# Side chain by side chain: a nanobody against a DUF357 protein

Our target was a DUF357 domain-containing protein.

Target sequence: MCEETRNEAEKWLKKIENLEIHSKNKKGEEFKKNIESYISDSKYFLSKNDFVKSFEAVIWAWAFLEIGEDIKILEINNK

Starting nanobody, numbered sequentially along the chain, as is the target: QLQLVESGGGLVQPGGSLRLSCAASGFTFSSYFMAWVRQPHGKGLEYIATINRDGSLTYYSDSVKGRFTISRDNAKNTLYLQMNSLKPEDTAMYYCARFKVSGYGGKNYKGQGTQVTVSS

In silico complex, binder last:
């Protein structure tokens, strides 16, 4: 359970950090900054062995990324 | 087969209330973040409410914050949107959406939608 949650947090962090996030407008810039903040939070909680909070933070980062792409205020590329 | 079926839309007067439901099947509902997304006729999509897997955390767009409440019942595989103090600008097609993360990717899925019309 804890090991599985840690592995999921690390997996989704690795995946999102392998992306280039480009804002298309001012709202996109706000989303990008919010995504970056959630990634930072996830790493912080991971370093404190709070795997549940780490996982939740990175999934919120992914949620905002998916929203931004779907409403066309972000463009997402692989590095 | 993944399905999201929205219901509960209709015609309502300004100031009124509606409760939307979304029945989910074909995937492990409790493993996914979910959202309500609306699209006014001829306009772009707006994600208005998002909820995490167990319902403990939510996010609302400024346009609906304080008036709408997203909730979920994981035992019934159902997502809800309580809409209060409805305004004409809330008129739109409303979609239930599944995020692709936390369930190992996949596509963002939306159902067929349910129409909400707020008019005198």
């Amino acid at each position: 359970m804890c090991e599985e949650t840690r592995n999921e947090a690390e997996k989704w962090l690795k995946k999102i950090e392998n992306l280039e996030i480009h804002s298309k407008n001012k709202k996109g810039e706000e989303f990008k900054k919010n995504i970056e903040s959630y990634i930072s939070d996830s790493k912080y909680f991971l370093s404190k062995n709070d795997f549940v909070k780490s996982f939740e933070a990175v999934i919120w980062a992914w949620a905002f990324l998916e929203i931004g792409e779907d409403i066309k205020i972000l463009e997402i590329n692989n590095k | 087969q993944l399905q999201l079926v929205e219901s509960g839309g209709g015609l309502v007067q300004p100031g009124g209330s509606l409760r939307l439901s979304c029945a989910a099947s074909g995937f492990t509902f409790s493993s996914y973040f979910m959202a309500w997304v609306r699209q006014p006729h001829g306009k772009g999509l707006e994600y208005i409410a998002t909820i995490n897997r167990d319902g403990s955390l939510t996010y609302y767009s400024d346009s609906v914050k304080g008036r709408f409440t997203i909730s979920r019942d994981n035992a019934k595989n159902t997502l809800y949107l309580q809409m209060n103090s409805l305004k004409p600008e809330d008129t739109a097609m409303y979609y239930c959406a599944r995020f692709k993360v936390s369930g190992y990717g996949g596509k963002n899925y939306k159902g067929q939608g349910t129409q909400v019309t707020v008019s005198s």

All the structures and binding outcomes here were predicted by computer, and none was measured.

## L to P at position 57, T to Y at position 58

The first variant changed the nanobody's L to P at position 57 and T to Y at position 58, and was predicted to bind far more weakly than the start. Binder L57 had rested against target W60, which T58 only grazed. Afterwards, the nanobody could not be placed reliably. Proline may have distorted the backbone, but neither change was tested alone.

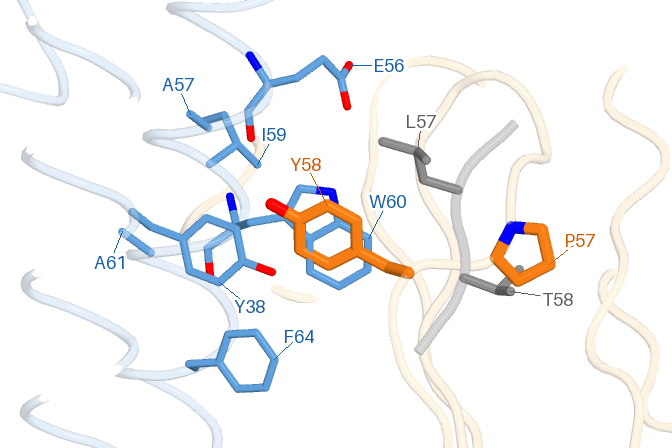
L to P at position 57 and T to Y at position 58, overlaid on the earlier pose, with old side chains gray, new ones orange, and target residues, including E56, W60 and F64, blue. Each close-up shows one of several predicted models, with close polar atoms joined by dashes; the description keeps to bonds found in a majority of the models.

## R to H at position 53, Y to L at position 104

Next came R to H at position 53 with Y to L at position 104, and predicted binding stayed about the same. Binder R53 had leaned on target F55 and formed a salt bridge with E56, whereas histidine merely brushed E56. Position 104 lost a faint touch on target W12. The salt bridge may therefore have been dispensable. The start remained the running best.

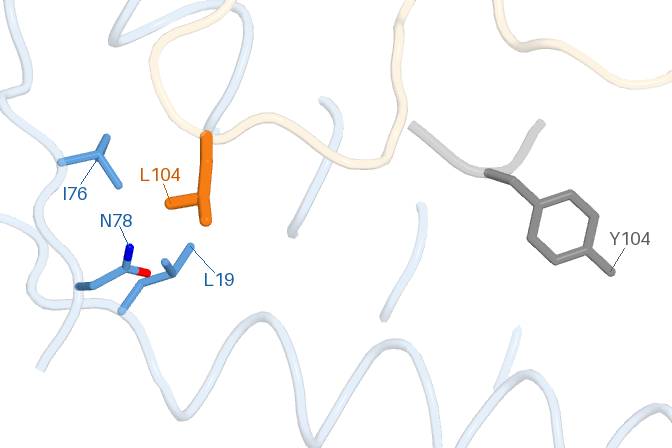
Y to L at position 104 near target L19, I76 and N78, with the old binder overlaid on the new pose.

## G to S at position 105

Changing G to S at position 105 left the modelled interaction essentially unchanged. Glycine had only skimmed target W12, and serine found no lasting contact, so there seemed to be little at stake. The change was not kept.

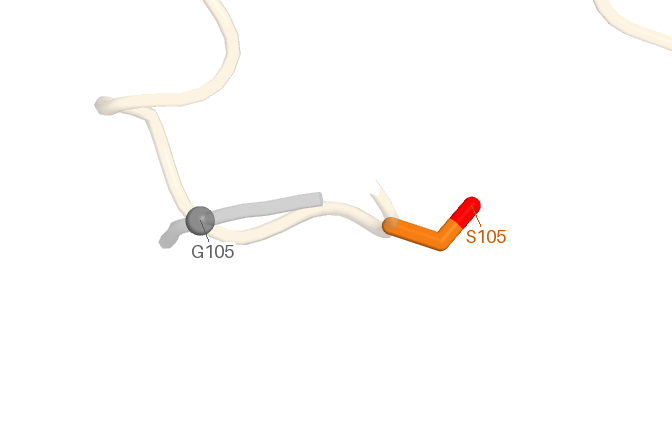
G to S at position 105, with the old binder overlaid on the new pose and no target residue near enough to draw.

## F to R at position 33

The change of F to R at position 33 was predicted to impair binding severely. Phenylalanine had sat against target I59 and W60, and with arginine no dependable complex emerged. Both target residues are hydrophobic, so the likely problem was burying a charge where a nonpolar ring had been.

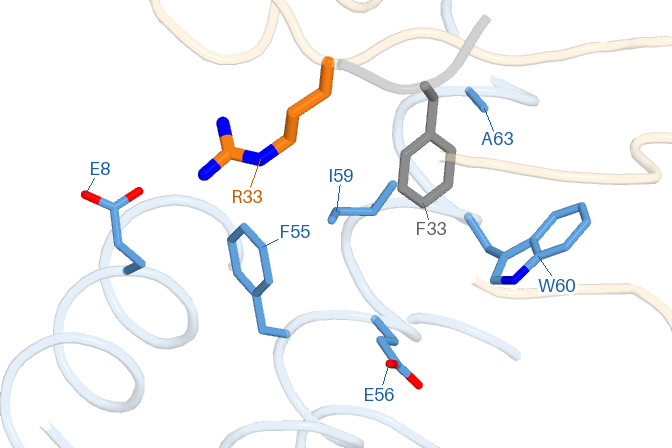
F to R at position 33, with target residues including E56, I59, W60 and A63.

## R to V at position 53, F to W at position 99

With R to V at position 53 and F to W at position 99, the modelled interaction got much weaker. Binder R53 had engaged target F55 and E56, while binder F99 had lain against target A63, E66 and I67. The variant had no trustworthy placement. Tryptophan may have been too bulky, though valine could also have contributed.

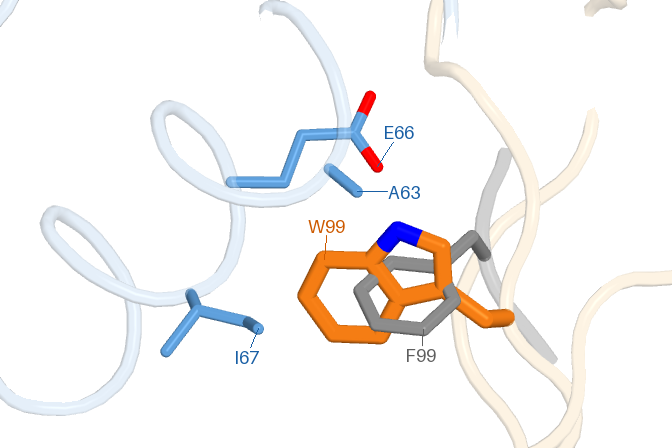
F to W at position 99 beside target A63, E66 and I67.

## V to P at position 101, N to L at position 108

Pairing V to P at position 101 with N to L at position 108 was expected to hurt badly. Binder V101 had contacted target W12 and W62 and made a backbone hydrogen bond to E66, while binder N108 hardly reached target E66 and D70. The new complex was too uncertain to read. Proline has no backbone amide hydrogen to donate, which offers one possible explanation, although leucine's effect could not be separated out.

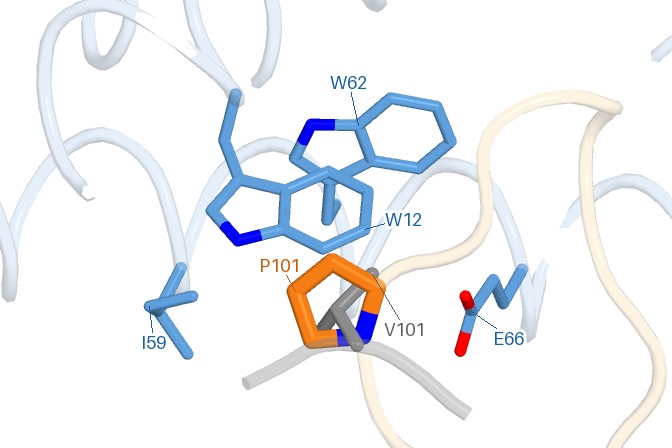
V to P at position 101 among target W12, I59, W62 and E66.

## R to F at position 53

The change of R to F at position 53 was predicted to improve binding greatly. Phenylalanine gave up the salt bridge to target E56, kept the contact with F55 and added I59. Next door, binder N52 settled against target E56.

Why would that trade pay? An exposed salt bridge competes with water and often contributes little, whereas a ring covering this hydrophobic patch probably contributed more. This variant became the running best.

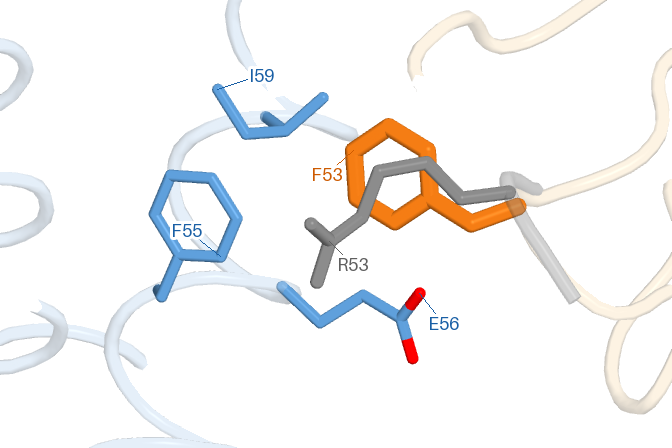
R to F at position 53 beside target F55, E56 and I59.

## Y to V at position 59, V to H at position 101

A variant with Y to V at position 59 and V to H at position 101 was expected to be a much weaker binder than the new running best. The whole nanobody shifted. Its position 59 went from contacting target W60 and F64 to F55, E56, I59 and W60. Its position 101 left target W12 for W62 and E66, keeping the backbone hydrogen bond to E66 and adding one to K15.

Elsewhere, binder F33 traded target W60 for W12, and binder Y47 lost target D70, hydrogen bond included, while gaining W60 and A63. The new contacts apparently did not make up for the old arrangement.

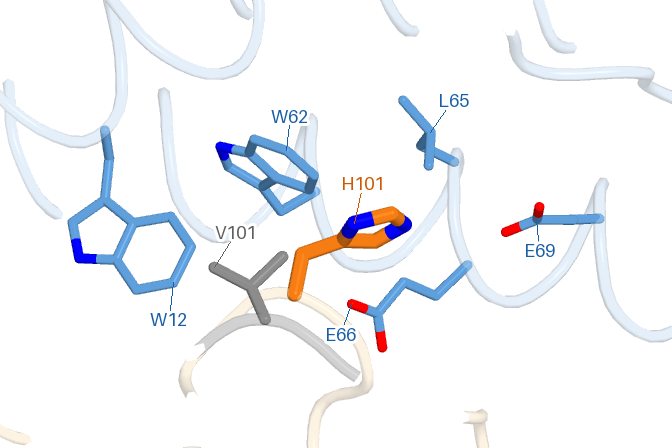
V to H at position 101 near target W12, W62 and E66, with the old binder overlaid on the new pose.

## F to V at position 99

On changing F to V at position 99, the modelled interaction weakened sharply. The ring had spanned target A63, E66 and I67, but valine reached only A63. It was presumably too short to cover this stretch of helix.

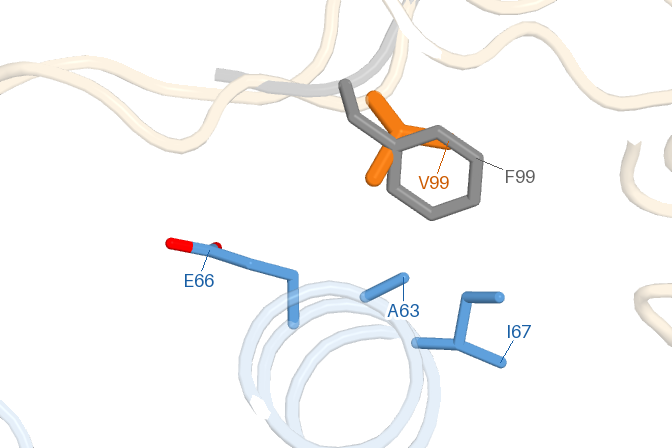
F to V at position 99 facing target A63, E66 and I67.

## K to I at position 100

The change of K to I at position 100 was predicted to impair binding heavily. Lysine had made a backbone hydrogen bond to target E66, and the variant had no reliable bound arrangement. Isoleucine has the same backbone atoms, so the contacts alone did not explain this. Its branching close to the backbone may have altered the loop.

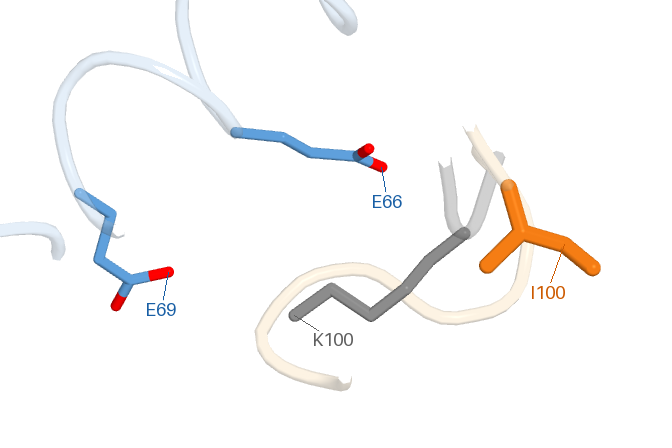
K to I at position 100 near target E66 and E69.

## T to W at position 50

Changing T to W at position 50 was expected to hurt a great deal. Threonine had touched target W60, while tryptophan reached target F31, W60, F64 and I67. Notice that wider contact did not mean better predicted binding. The large ring may have crowded the interface, though the contacts themselves did not show why it failed.

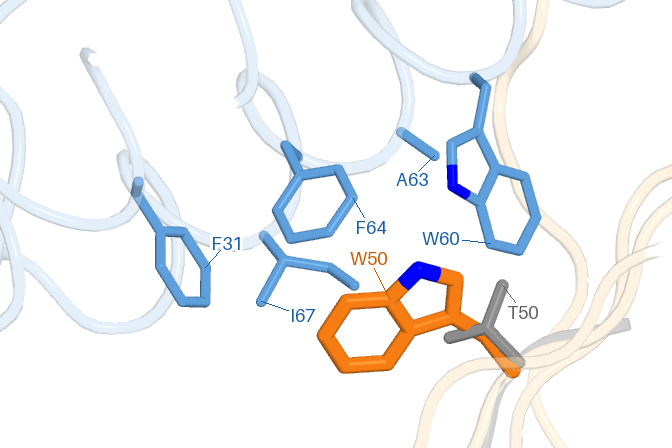
T to W at position 50 among target F31, W60, A63, F64 and I67.

## F to L at position 99

With F to L at position 99, the nanobody was expected to be a weaker binder. Leucine held on to target A63 and I67 but lost E66. The setback was smaller than with valine, suggesting that leucine filled more of the space without matching phenylalanine's reach.

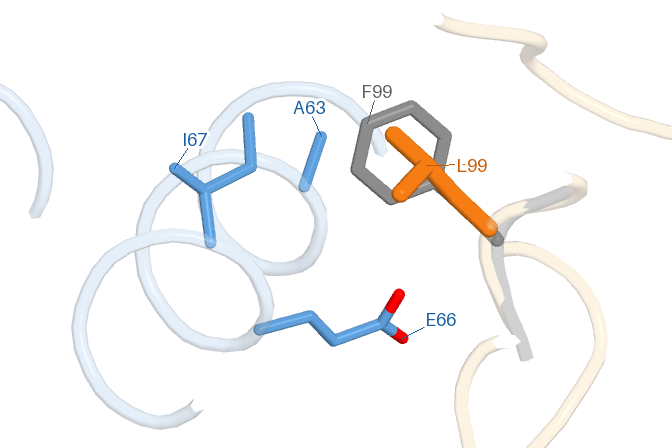
F to L at position 99 alongside target A63, E66 and I67.

## N to H at position 52

After a change of N to H at position 52, the modelled interaction got far weaker. Asparagine had hydrogen-bonded to target E56 and nestled against E56 and W60. With histidine, no convincing complex formed. Histidine can also donate a hydrogen bond, so size or geometry was the likelier obstacle.

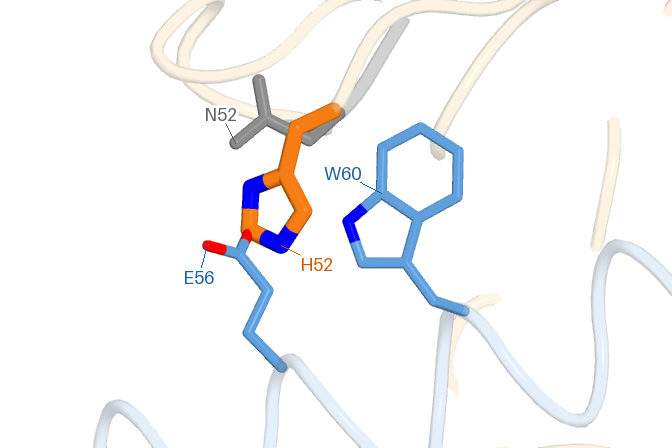
N to H at position 52 near target E56 and W60, with the variant overlaid on the earlier pose.

## F to P at position 53, Y to E at position 59

Together, F to P at position 53 and Y to E at position 59 were predicted to impair binding greatly. Binder F53 had covered target F55 and I59, and binder Y59 had covered target W60 and F64. The variant could not be positioned with any certainty. Stripping aromatic rings from these hydrophobic patches was probably costly, though each change's share was unknown.

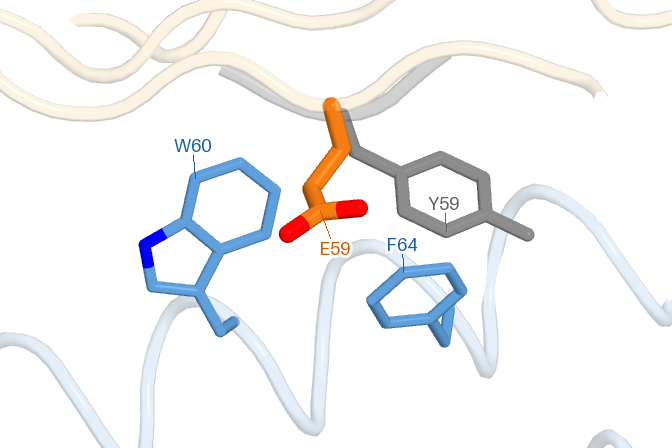
Y to E at position 59 near target W60 and F64, with the variant overlaid on the earlier pose.

## L to S at position 57, S to R at position 102

Combining L to S at position 57 with S to R at position 102 was expected to help. Binder S57 still met target W60, as leucine had. At position 102, serine had grazed target W12, and arginine lightly touched E8, W12 and F55. Binder N52 no longer rested against target E56, though their hydrogen bond remained. These small differences did not clearly explain the gain. Both changes entered the running best.

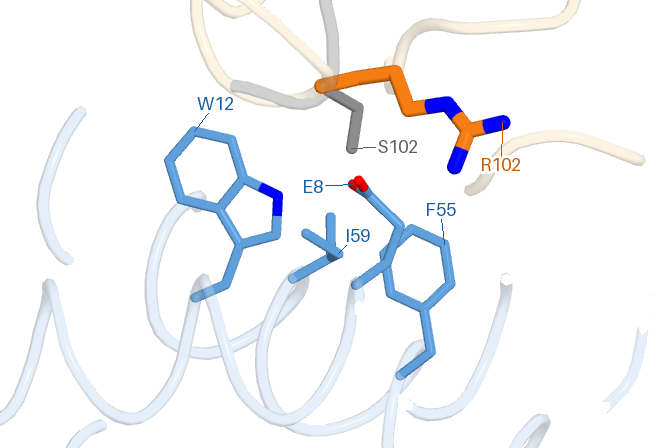
S to R at position 102 near target E8, W12, F55 and I59.

## R to G at position 102, K to D at position 107

With R to G at position 102 and K to D at position 107, the modelled interaction got stronger. Arginine's glancing contacts gave way to a backbone hydrogen bond between glycine and target E66. Position 107 had no persistent target contact before or after.

Along the loop, binder Y104 gained a hydrogen bond to target N78, binder G105 gained a backbone hydrogen bond to target E69, and binder V101 lost contact with target I59. Glycine's flexibility may have let the loop settle differently, but the charge reversal could also have mattered. Both changes were carried forward.

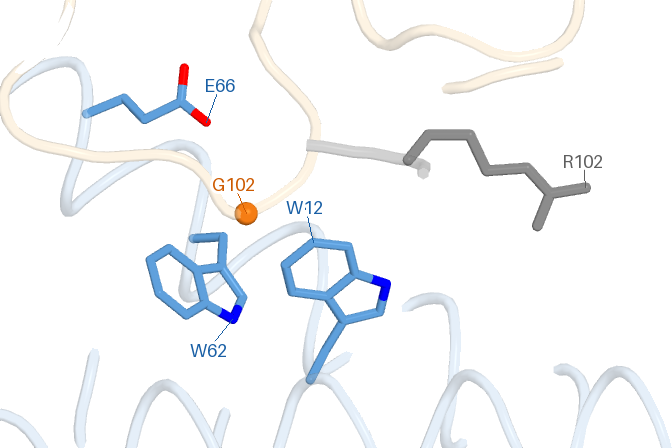
R to G at position 102 near target W12, W62 and E66, with the old binder overlaid on the new pose.

## N to W at position 52, Y to W at position 59

A variant with N to W at position 52 and Y to W at position 59 was expected to be a far weaker binder. Binder W52 spread over target F55, E56, I59 and W60 but lacked asparagine's hydrogen bond to E56, and binder F53 lost target F55. Binder W59 kept tyrosine's contacts with target W60 and F64. That pattern pointed to crowding at position 52, without proving it.

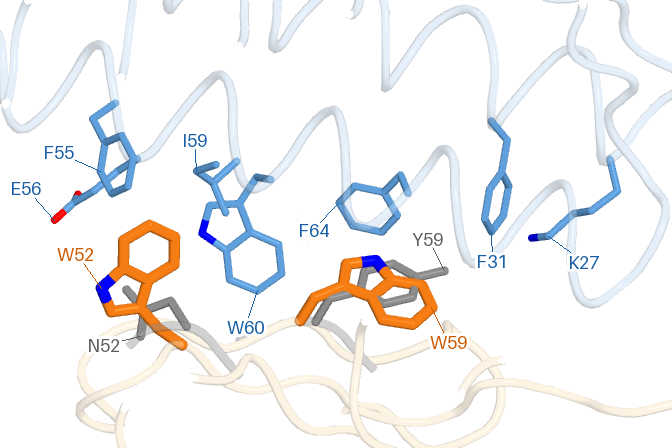
N to W at position 52 and Y to W at position 59, with target residues including F55, E56, I59, W60 and F64.

## The changes at positions 53, 57, 102 and 107 together

The best design overall was predicted to bind far more strongly than the start. It carried R to F at position 53, L to S at position 57, S to G at position 102 (by way of arginine), and K to D at position 107. Its interface was modelled with confidence.

Final sequence: QLQLVESGGGLVQPGGSLRLSCAASGFTFSSYFMAWVRQPHGKGLEYIATINFDGSSTYYSDSVKGRFTISRDNAKNTLYLQMNSLKPEDTAMYYCARFKVGGYGGDNYKGQGTQVTVSS

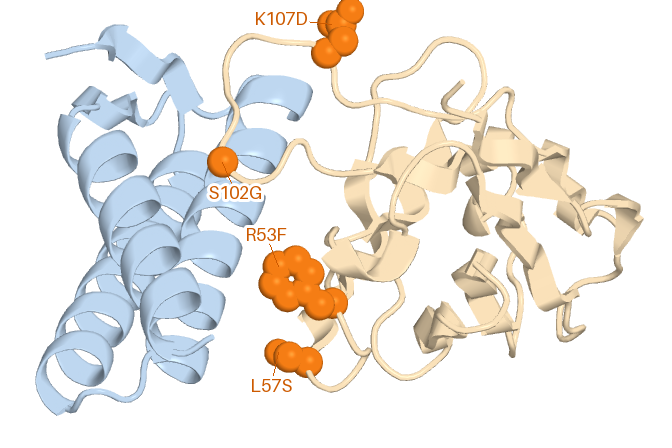
The whole final complex, with the target pale blue, the binder pale orange and side chains that differ from the start as orange spheres.

So what did this target want? The predictions favored aromatic side chains over its hydrophobic helical surface: binder F33 on target I59, W60 and A63; binder F53 on target F55 and I59; binder Y59 on target W60 and F64; and binder F99 on target A63, E66 and I67. Among those rings they favored compact residues, with binder T50 against target W60 and binder N52 hydrogen-bonded to target E56.

They also favored a glycine-rich binder loop, with backbone hydrogen bonds from positions 100 to 103 to target E66 and from position 105 to target E69, and with binder Y104 reaching target L19, I76 and N78. Binder Y47 and K110 held target D70 by a hydrogen bond and a salt bridge respectively, although neither was varied.

The predictions argued against arginine at position 33, smaller side chains at 99, extra bulk at 50 or 52, and isoleucine at 100. Proline at 53, 57 or 101 also looked worth avoiding, with the caution that it was only ever tried alongside another change.